The site on this DinB family protein from Cytophagales poses a problem of mixed chemistry: a binder has to cover a small greasy patch on a helical surface crowded with acidic side chains. Burying the patch should be favorable, but carboxylates are costly to take out of water unless they find polar or charged partners. Every complex here is a computed model, and every outcome is a prediction drawn from such models, not a measurement.

Target sequence: MKKYSPQQWIEPLTESVEAHLIRATEVYQNLSDADMNTPPADGGWSVAQCLEHLNSYGHFYLPAVRKALHAVASPAEPSGGTYRSGWLGRYFINMMKPENTKKFKAFKGHIPAPKLDGAAVVAEFIEQQEQWLRLLDEVNRVAELNARVPISISPLVRLKLGDVFGFVIAHNARHIQQADRVLAGTLERA

Starting minibinder, 63 residues: MSPESREKRKRLEPIRRELEKLQDEVYELLEKTSDYLSRREIRRLLIKVIFRIGLVNQAIRKL

The binder meets the target with its second helix. At one end, its Tyr36 hydrogen-bonds to target Glu11, and its Arg40 and Arg44 pair with acidic groups. In the middle, its Ile47, Ile50 and Phe51 cover the area around target Leu21, Ile22, Thr25 and Ile126. Farther along, its Asn57, Gln58 and Arg61 hydrogen-bond to target Gln29 or Asn30. Each mutant is made from the incumbent, the best binder so far, and compared with it.

The first mutation, Y27P, replaces a tyrosine in the binder's first helix that has no lasting contact with the target. It is expected to help and is carried forward. The proline makes no lasting contact either, although binder Arg40 switches its salt bridge from target Glu18 to Asp137. Proline can bend a helix, so the effect may be indirect, but the contacts do not explain it.

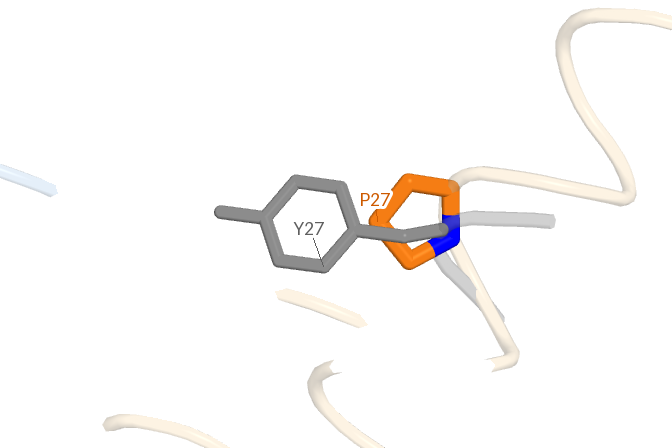
Y27P, with the old binder laid onto the new pose; close-ups show the old side chain in gray, the new in orange and target residues in blue, though none is near enough to appear here. The close-ups each come from a single predicted structure, whose polar contacts are dashed; the text follows the consensus of the predictions, so the two can differ.

F51Y adds a hydroxyl to a ring that rests against target Thr25, Gln29 and Ile126, at a position that also has a backbone hydrogen bond with Gln29. Predicted binding is weaker. The tyrosine keeps Thr25 and Ile126 but loses Gln29, perhaps because the ring must shift to accommodate the hydroxyl.

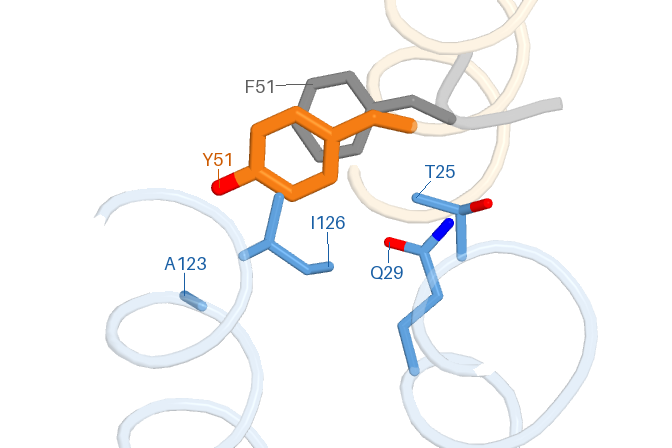
F51Y beside target Thr25, Gln29, Ala123 and Ile126.

The next mutant pairs R43Y with G54S. Binder Arg43 forms a salt bridge with target Glu18, while Gly54 only grazes target Gln29 and Asn30. This is a poorer predicted binder. The tyrosine lies against Glu18 and Ile22 of the target, and the serine contacts Gln29 and hydrogen-bonds to Asn30. Binder Phe51, however, loses its hydrogen bond with Gln29 and its contact with target Ile126, which may outweigh those additions.

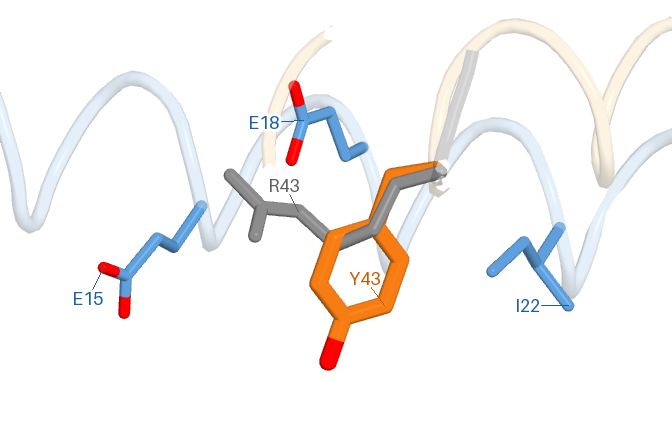
R43Y near target Glu15, Glu18 and Ile22.

Y36R and F51N together replace the ring lying on target Glu11 and the ring covering target Thr25, Gln29 and Ile126. The pair is expected to hurt badly, and the binder can no longer be placed reliably. Losing aromatic support at widely separated points is a plausible cause, though the two effects cannot be told apart.

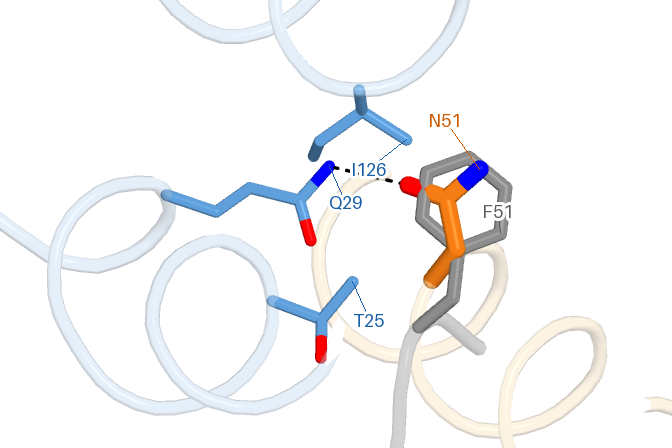
F51N with target Thr25, Gln29 and Ile126.

Q58N shortens a side chain that hydrogen-bonds to the backbone of target Gln29. Predicted binding weakens. The asparagine merely brushes target Ala119, suggesting that the amide needs glutamine's extra methylene to reach its partner.

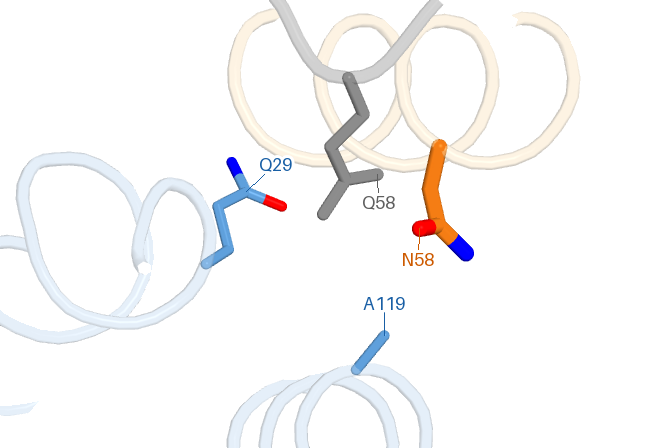
Q58N alongside target Gln29 and Ala119.

R44K comes with L55E. Binder Arg44 forms salt bridges with target Glu18 and Asp137 and leans on Leu133, whereas binder Leu55 scarcely reaches target Gln29. The result is a much poorer predicted binder with no dependable docking arrangement. Lysine may be unable to span the acids as a guanidinium does, or the new glutamate may be repelled by the acidic surface.

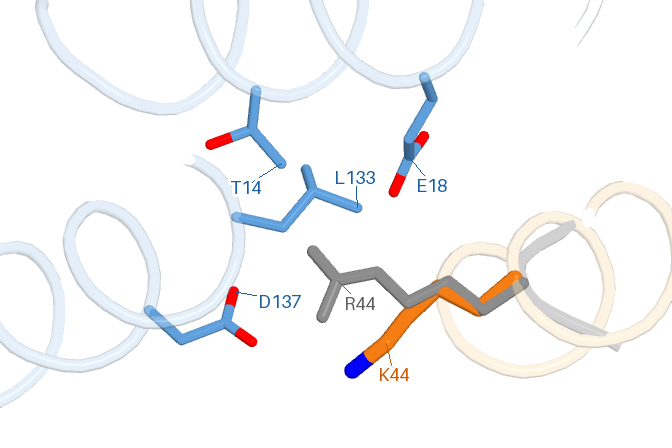
R44K laid onto the earlier design's pose, with target Thr14, Glu18, Leu133 and Asp137.

Y36F removes the hydroxyl from the ring against target Glu11, and its companion R43E reverses the charge paired with target Glu18. Predicted binding is far weaker, and the geometry of the complex is uncertain. Repulsion between facing carboxylates is a reasonable suspect, but the missing hydroxyl may matter too.

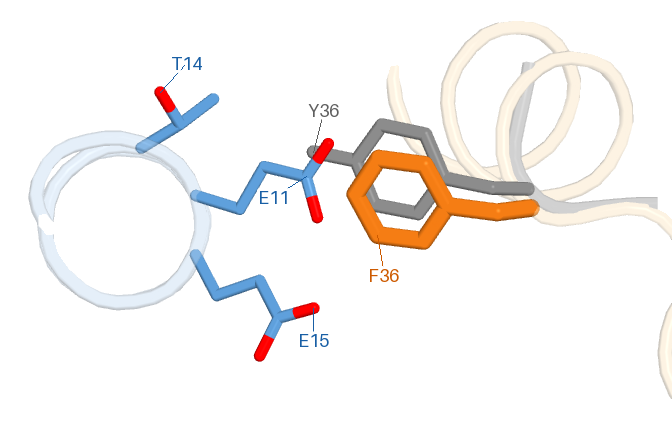
Y36F superimposed on the earlier design's pose, near target Glu11, Thr14 and Glu15.

R40K and G54T alter the arginine paired with target Asp137 and the glycine skimming target Gln29 and Asn30. Together they are expected to hurt greatly, and no trustworthy placement emerges. A branched threonine could crowd the close approach that glycine permits, and lysine offers fewer hydrogen bonds than arginine; either could be responsible.

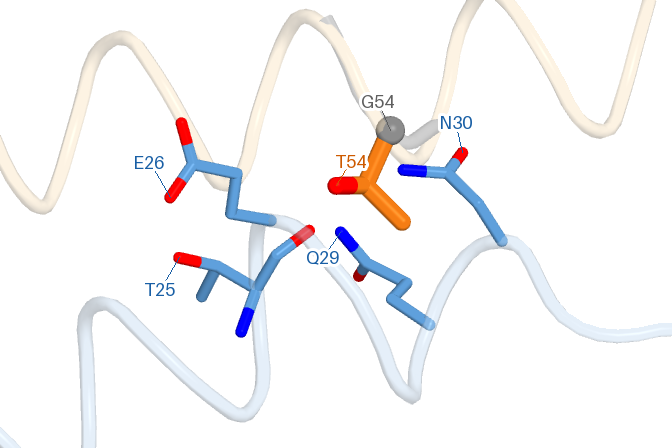
G54T laid onto the earlier design's pose, with target Thr25, Glu26, Gln29 and Asn30.

I50L moves the branch point of a side chain that sits against target Thr25 and Glu26. Predicted binding is much stronger, and the mutation joins Y27P in the incumbent. Leucine keeps those contacts and also reaches target Ile22, as binder Leu46 now does. Binder Tyr36 gains contact with target Glu15, and binder Arg44 settles against target Glu18. Since the residues are isomers, the likely explanation is a better shape for this patch, perhaps aided by leucine's greater preference for helices.

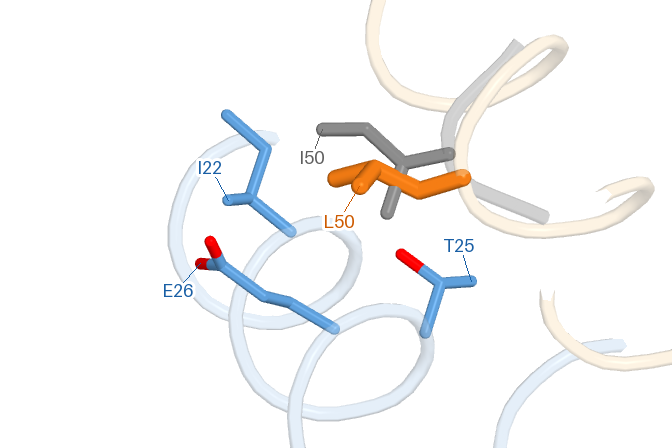
I50L against target Ile22, Thr25 and Glu26.

F51Y is tried on this new background, where the phenylalanine still covers target Thr25, Gln29 and Ile126. The mutant is a far poorer predicted binder. This time the ring loses Thr25, while binder Leu46 leaves target Ile22 and binder Tyr36 no longer rests on its glutamates. A small misfit here seems to spread along the helix.

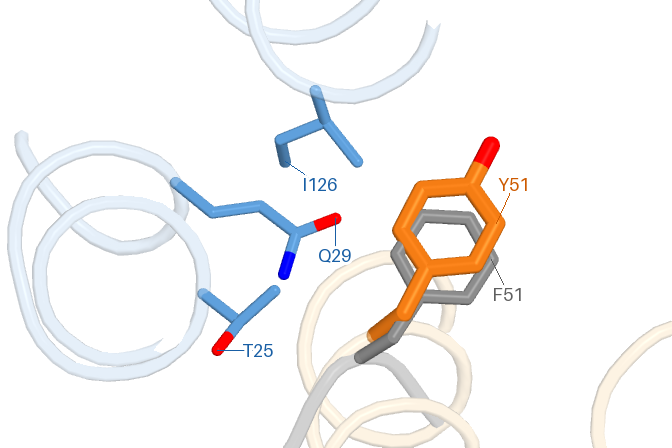
F51Y with target Thr25, Gln29 and Ile126.

R43K is then combined with F51Y, changing both that ring and the arginine that touches and pairs with target Glu18. Predicted binding is again much weaker. The lysine keeps the salt bridge and reaches target Ile22, while the tyrosine gains a backbone hydrogen bond with target Gln29 but loses Thr25. F51Y alone does comparable damage, so it is probably sufficient to explain the result.

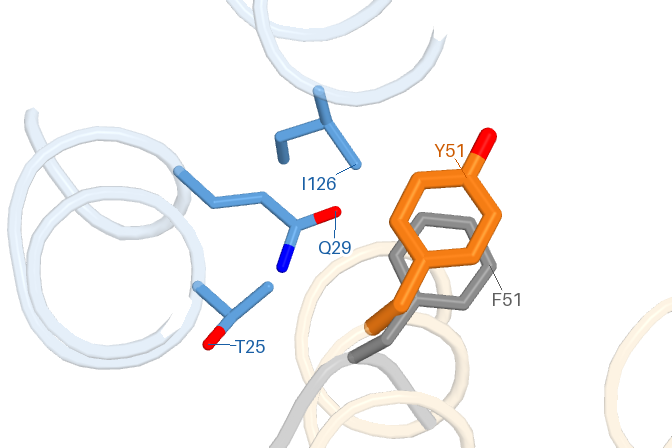
The F51Y site of the double mutant, with target Thr25, Gln29 and Ile126.

Y36K and L45A replace the ring spanning target Glu11 and Glu15 and a leucine with no persistent target contact. This combination is expected to hurt considerably. Neither new side chain holds on to the target, and binder Leu46 slips off target Ile22. Loss of the ring is the more direct explanation, although this pair alone cannot establish it.

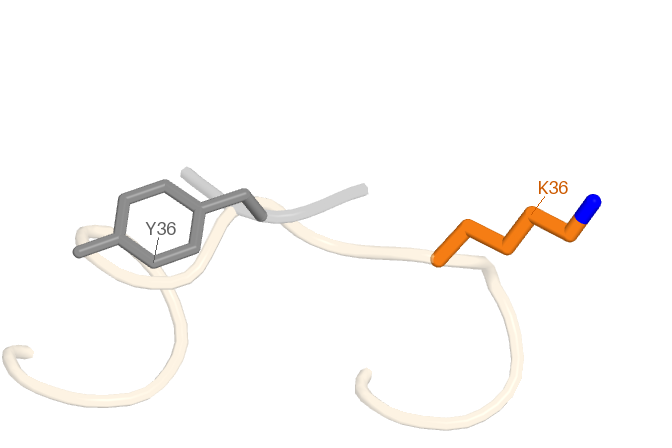
Y36K with the old binder laid onto the new pose and no target residue close enough to draw.

On its own, R43K exchanges one cation for another against target Glu18. Predicted binding is essentially unchanged, so the incumbent stays. Lysine preserves the salt bridge, and the position apparently has no special need for arginine.

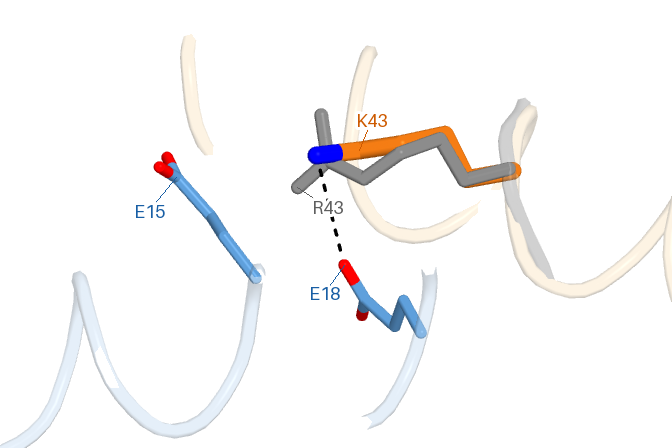
R43K next to target Glu15 and Glu18.

Y36K alone takes the ring away from target Glu11 and Glu15. It gives a much poorer predicted binder, so the earlier loss does not require L45A. Despite its complementary charge, the lysine finds no steady partner, and binder Arg43 loses target Glu18. A flexible chain probably cannot brace this end of the helix as a flat ring does.

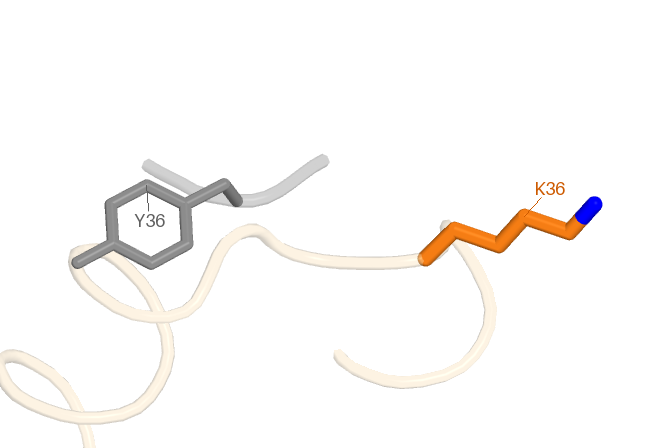
The single mutation Y36K, with the old binder laid onto the new pose and no target residue within drawing range.

Y36S accompanies I47H, changing the same tyrosine and the isoleucine nestled among target Glu18, Leu21 and Ile22. Predicted binding falls sharply. The serine has no stable contact, while the histidine keeps Leu21 and Ile22 and hydrogen-bonds to target Glu130. The missing tyrosine could account for the loss, leaving histidine's own effect unknown.

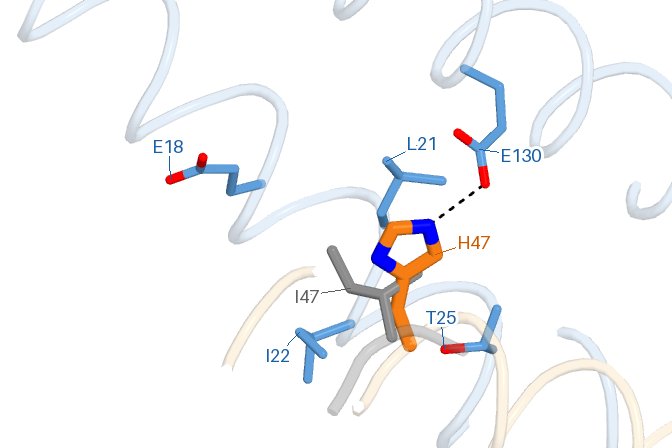
I47H among target Glu18, Leu21, Ile22, Thr25 and Glu130.

I47W puts a large indole in place of that isoleucine on target Glu18, Leu21 and Ile22. It is expected to make little difference and is not kept. Tryptophan still covers Leu21 and Ile22 while trading Glu18 for target Glu130, which suggests that there is room for bulk here but little reward.

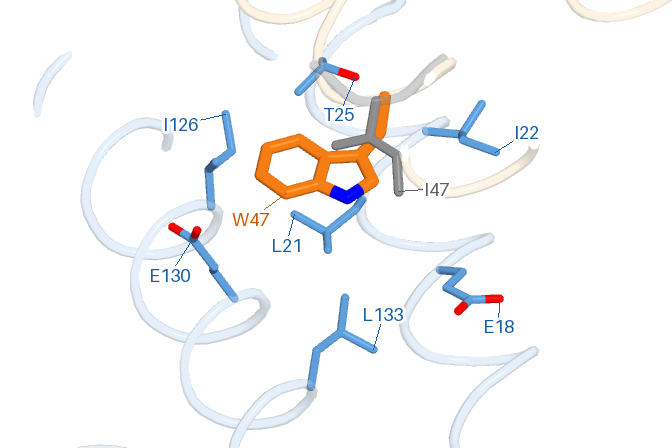
I47W with target Glu18, Leu21, Ile22, Thr25, Ile126, Glu130 and Leu133.

Y36N substitutes a small amide for the ring on target Glu11 and Glu15. The mutation is expected to hurt severely. Asparagine makes no lasting contact, and binder Arg43 again parts from target Glu18. Hydrogen-bonding ability seems insufficient without tyrosine's reach and surface.

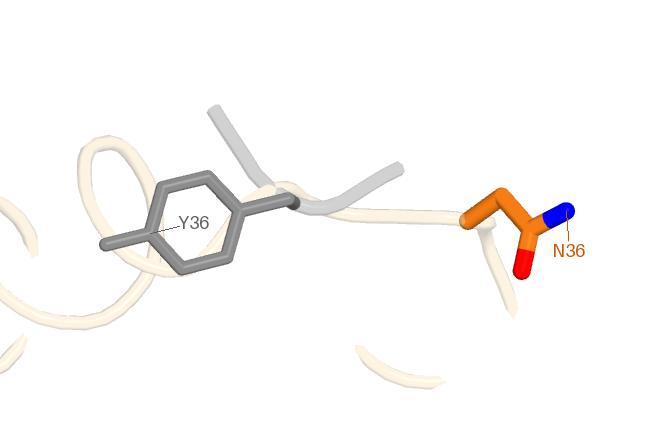
Y36N with the old binder laid onto the new pose; no target residue is near enough to show.

R43L and L45A replace the arginine paired with target Glu18 and the leucine that has no steady target partner. The mutant is a better predicted binder and becomes the incumbent. The new leucine rests against Glu18 while binder Arg40 takes up a salt bridge to it. The alanine makes no steady contact, and binder Tyr36 keeps target Glu11 but loses Glu15. The charge at position 43 may be dispensable when neighboring arginines satisfy Glu18, though neither mutation can be credited separately.

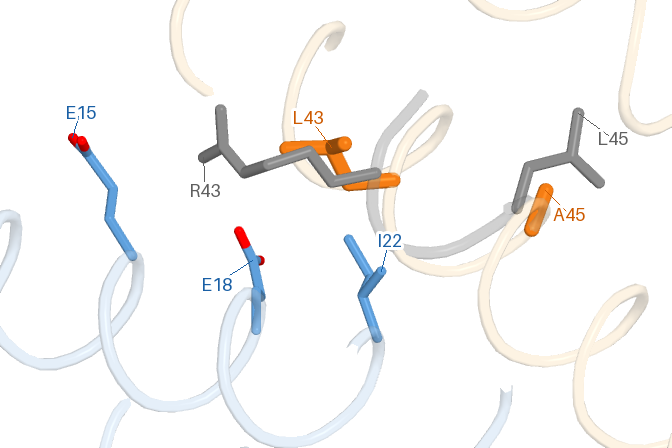
R43L and L45A with target Glu15, Glu18 and Ile22.

The best design overall carries Y27P, R43L, L45A and I50L. Its predicted binding is far stronger than that of the starting design, and its interface is modeled with confidence.

Final sequence: MSPESREKRKRLEPIRRELEKLQDEVPELLEKTSDYLSRREILRALIKVLFRIGLVNQAIRKL

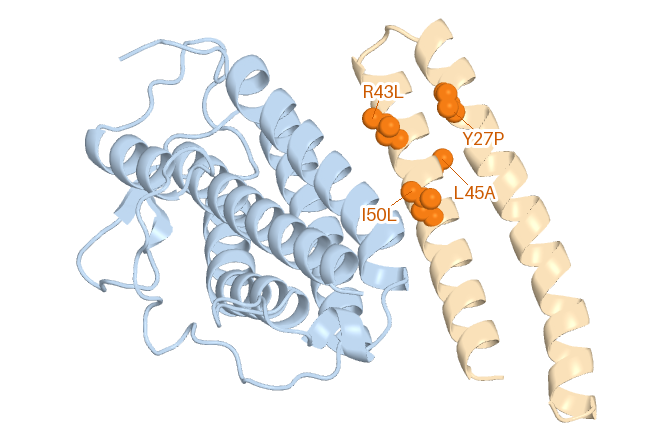
The whole final complex, with the target in pale blue, the binder in pale orange and side chains that differ from the start as orange spheres.

For this target, the predictions favor a helix with a well-fitted nonpolar center and polar support on either side. Binder Leu46, Ile47, Leu50 and Phe51 cover the patch formed by target Leu21, Ile22, Thr25 and Ile126. Leucine at 50 brings the clearest gain, position 47 tolerates tryptophan, and position 51 prefers phenylalanine to tyrosine. Toward the acidic end, the models favor binder Tyr36 against target Glu11, with binder Arg40 paired to target Glu18 and binder Arg44 to both Glu18 and Asp137. Position 43 can be cationic or, at least alongside Ala45, leucine. At the other end, binder Asn57 hydrogen-bonds to target Asn30, and glutamine is preferred to asparagine at 58.

The predictions argue most clearly against a hydroxyl on the ring at 51 and against small or flexible polar residues at 36. Acids at 43 or 55, lysines at 40 or 44, and larger residues at 54 also call for caution, although the evidence against them comes only from double mutants.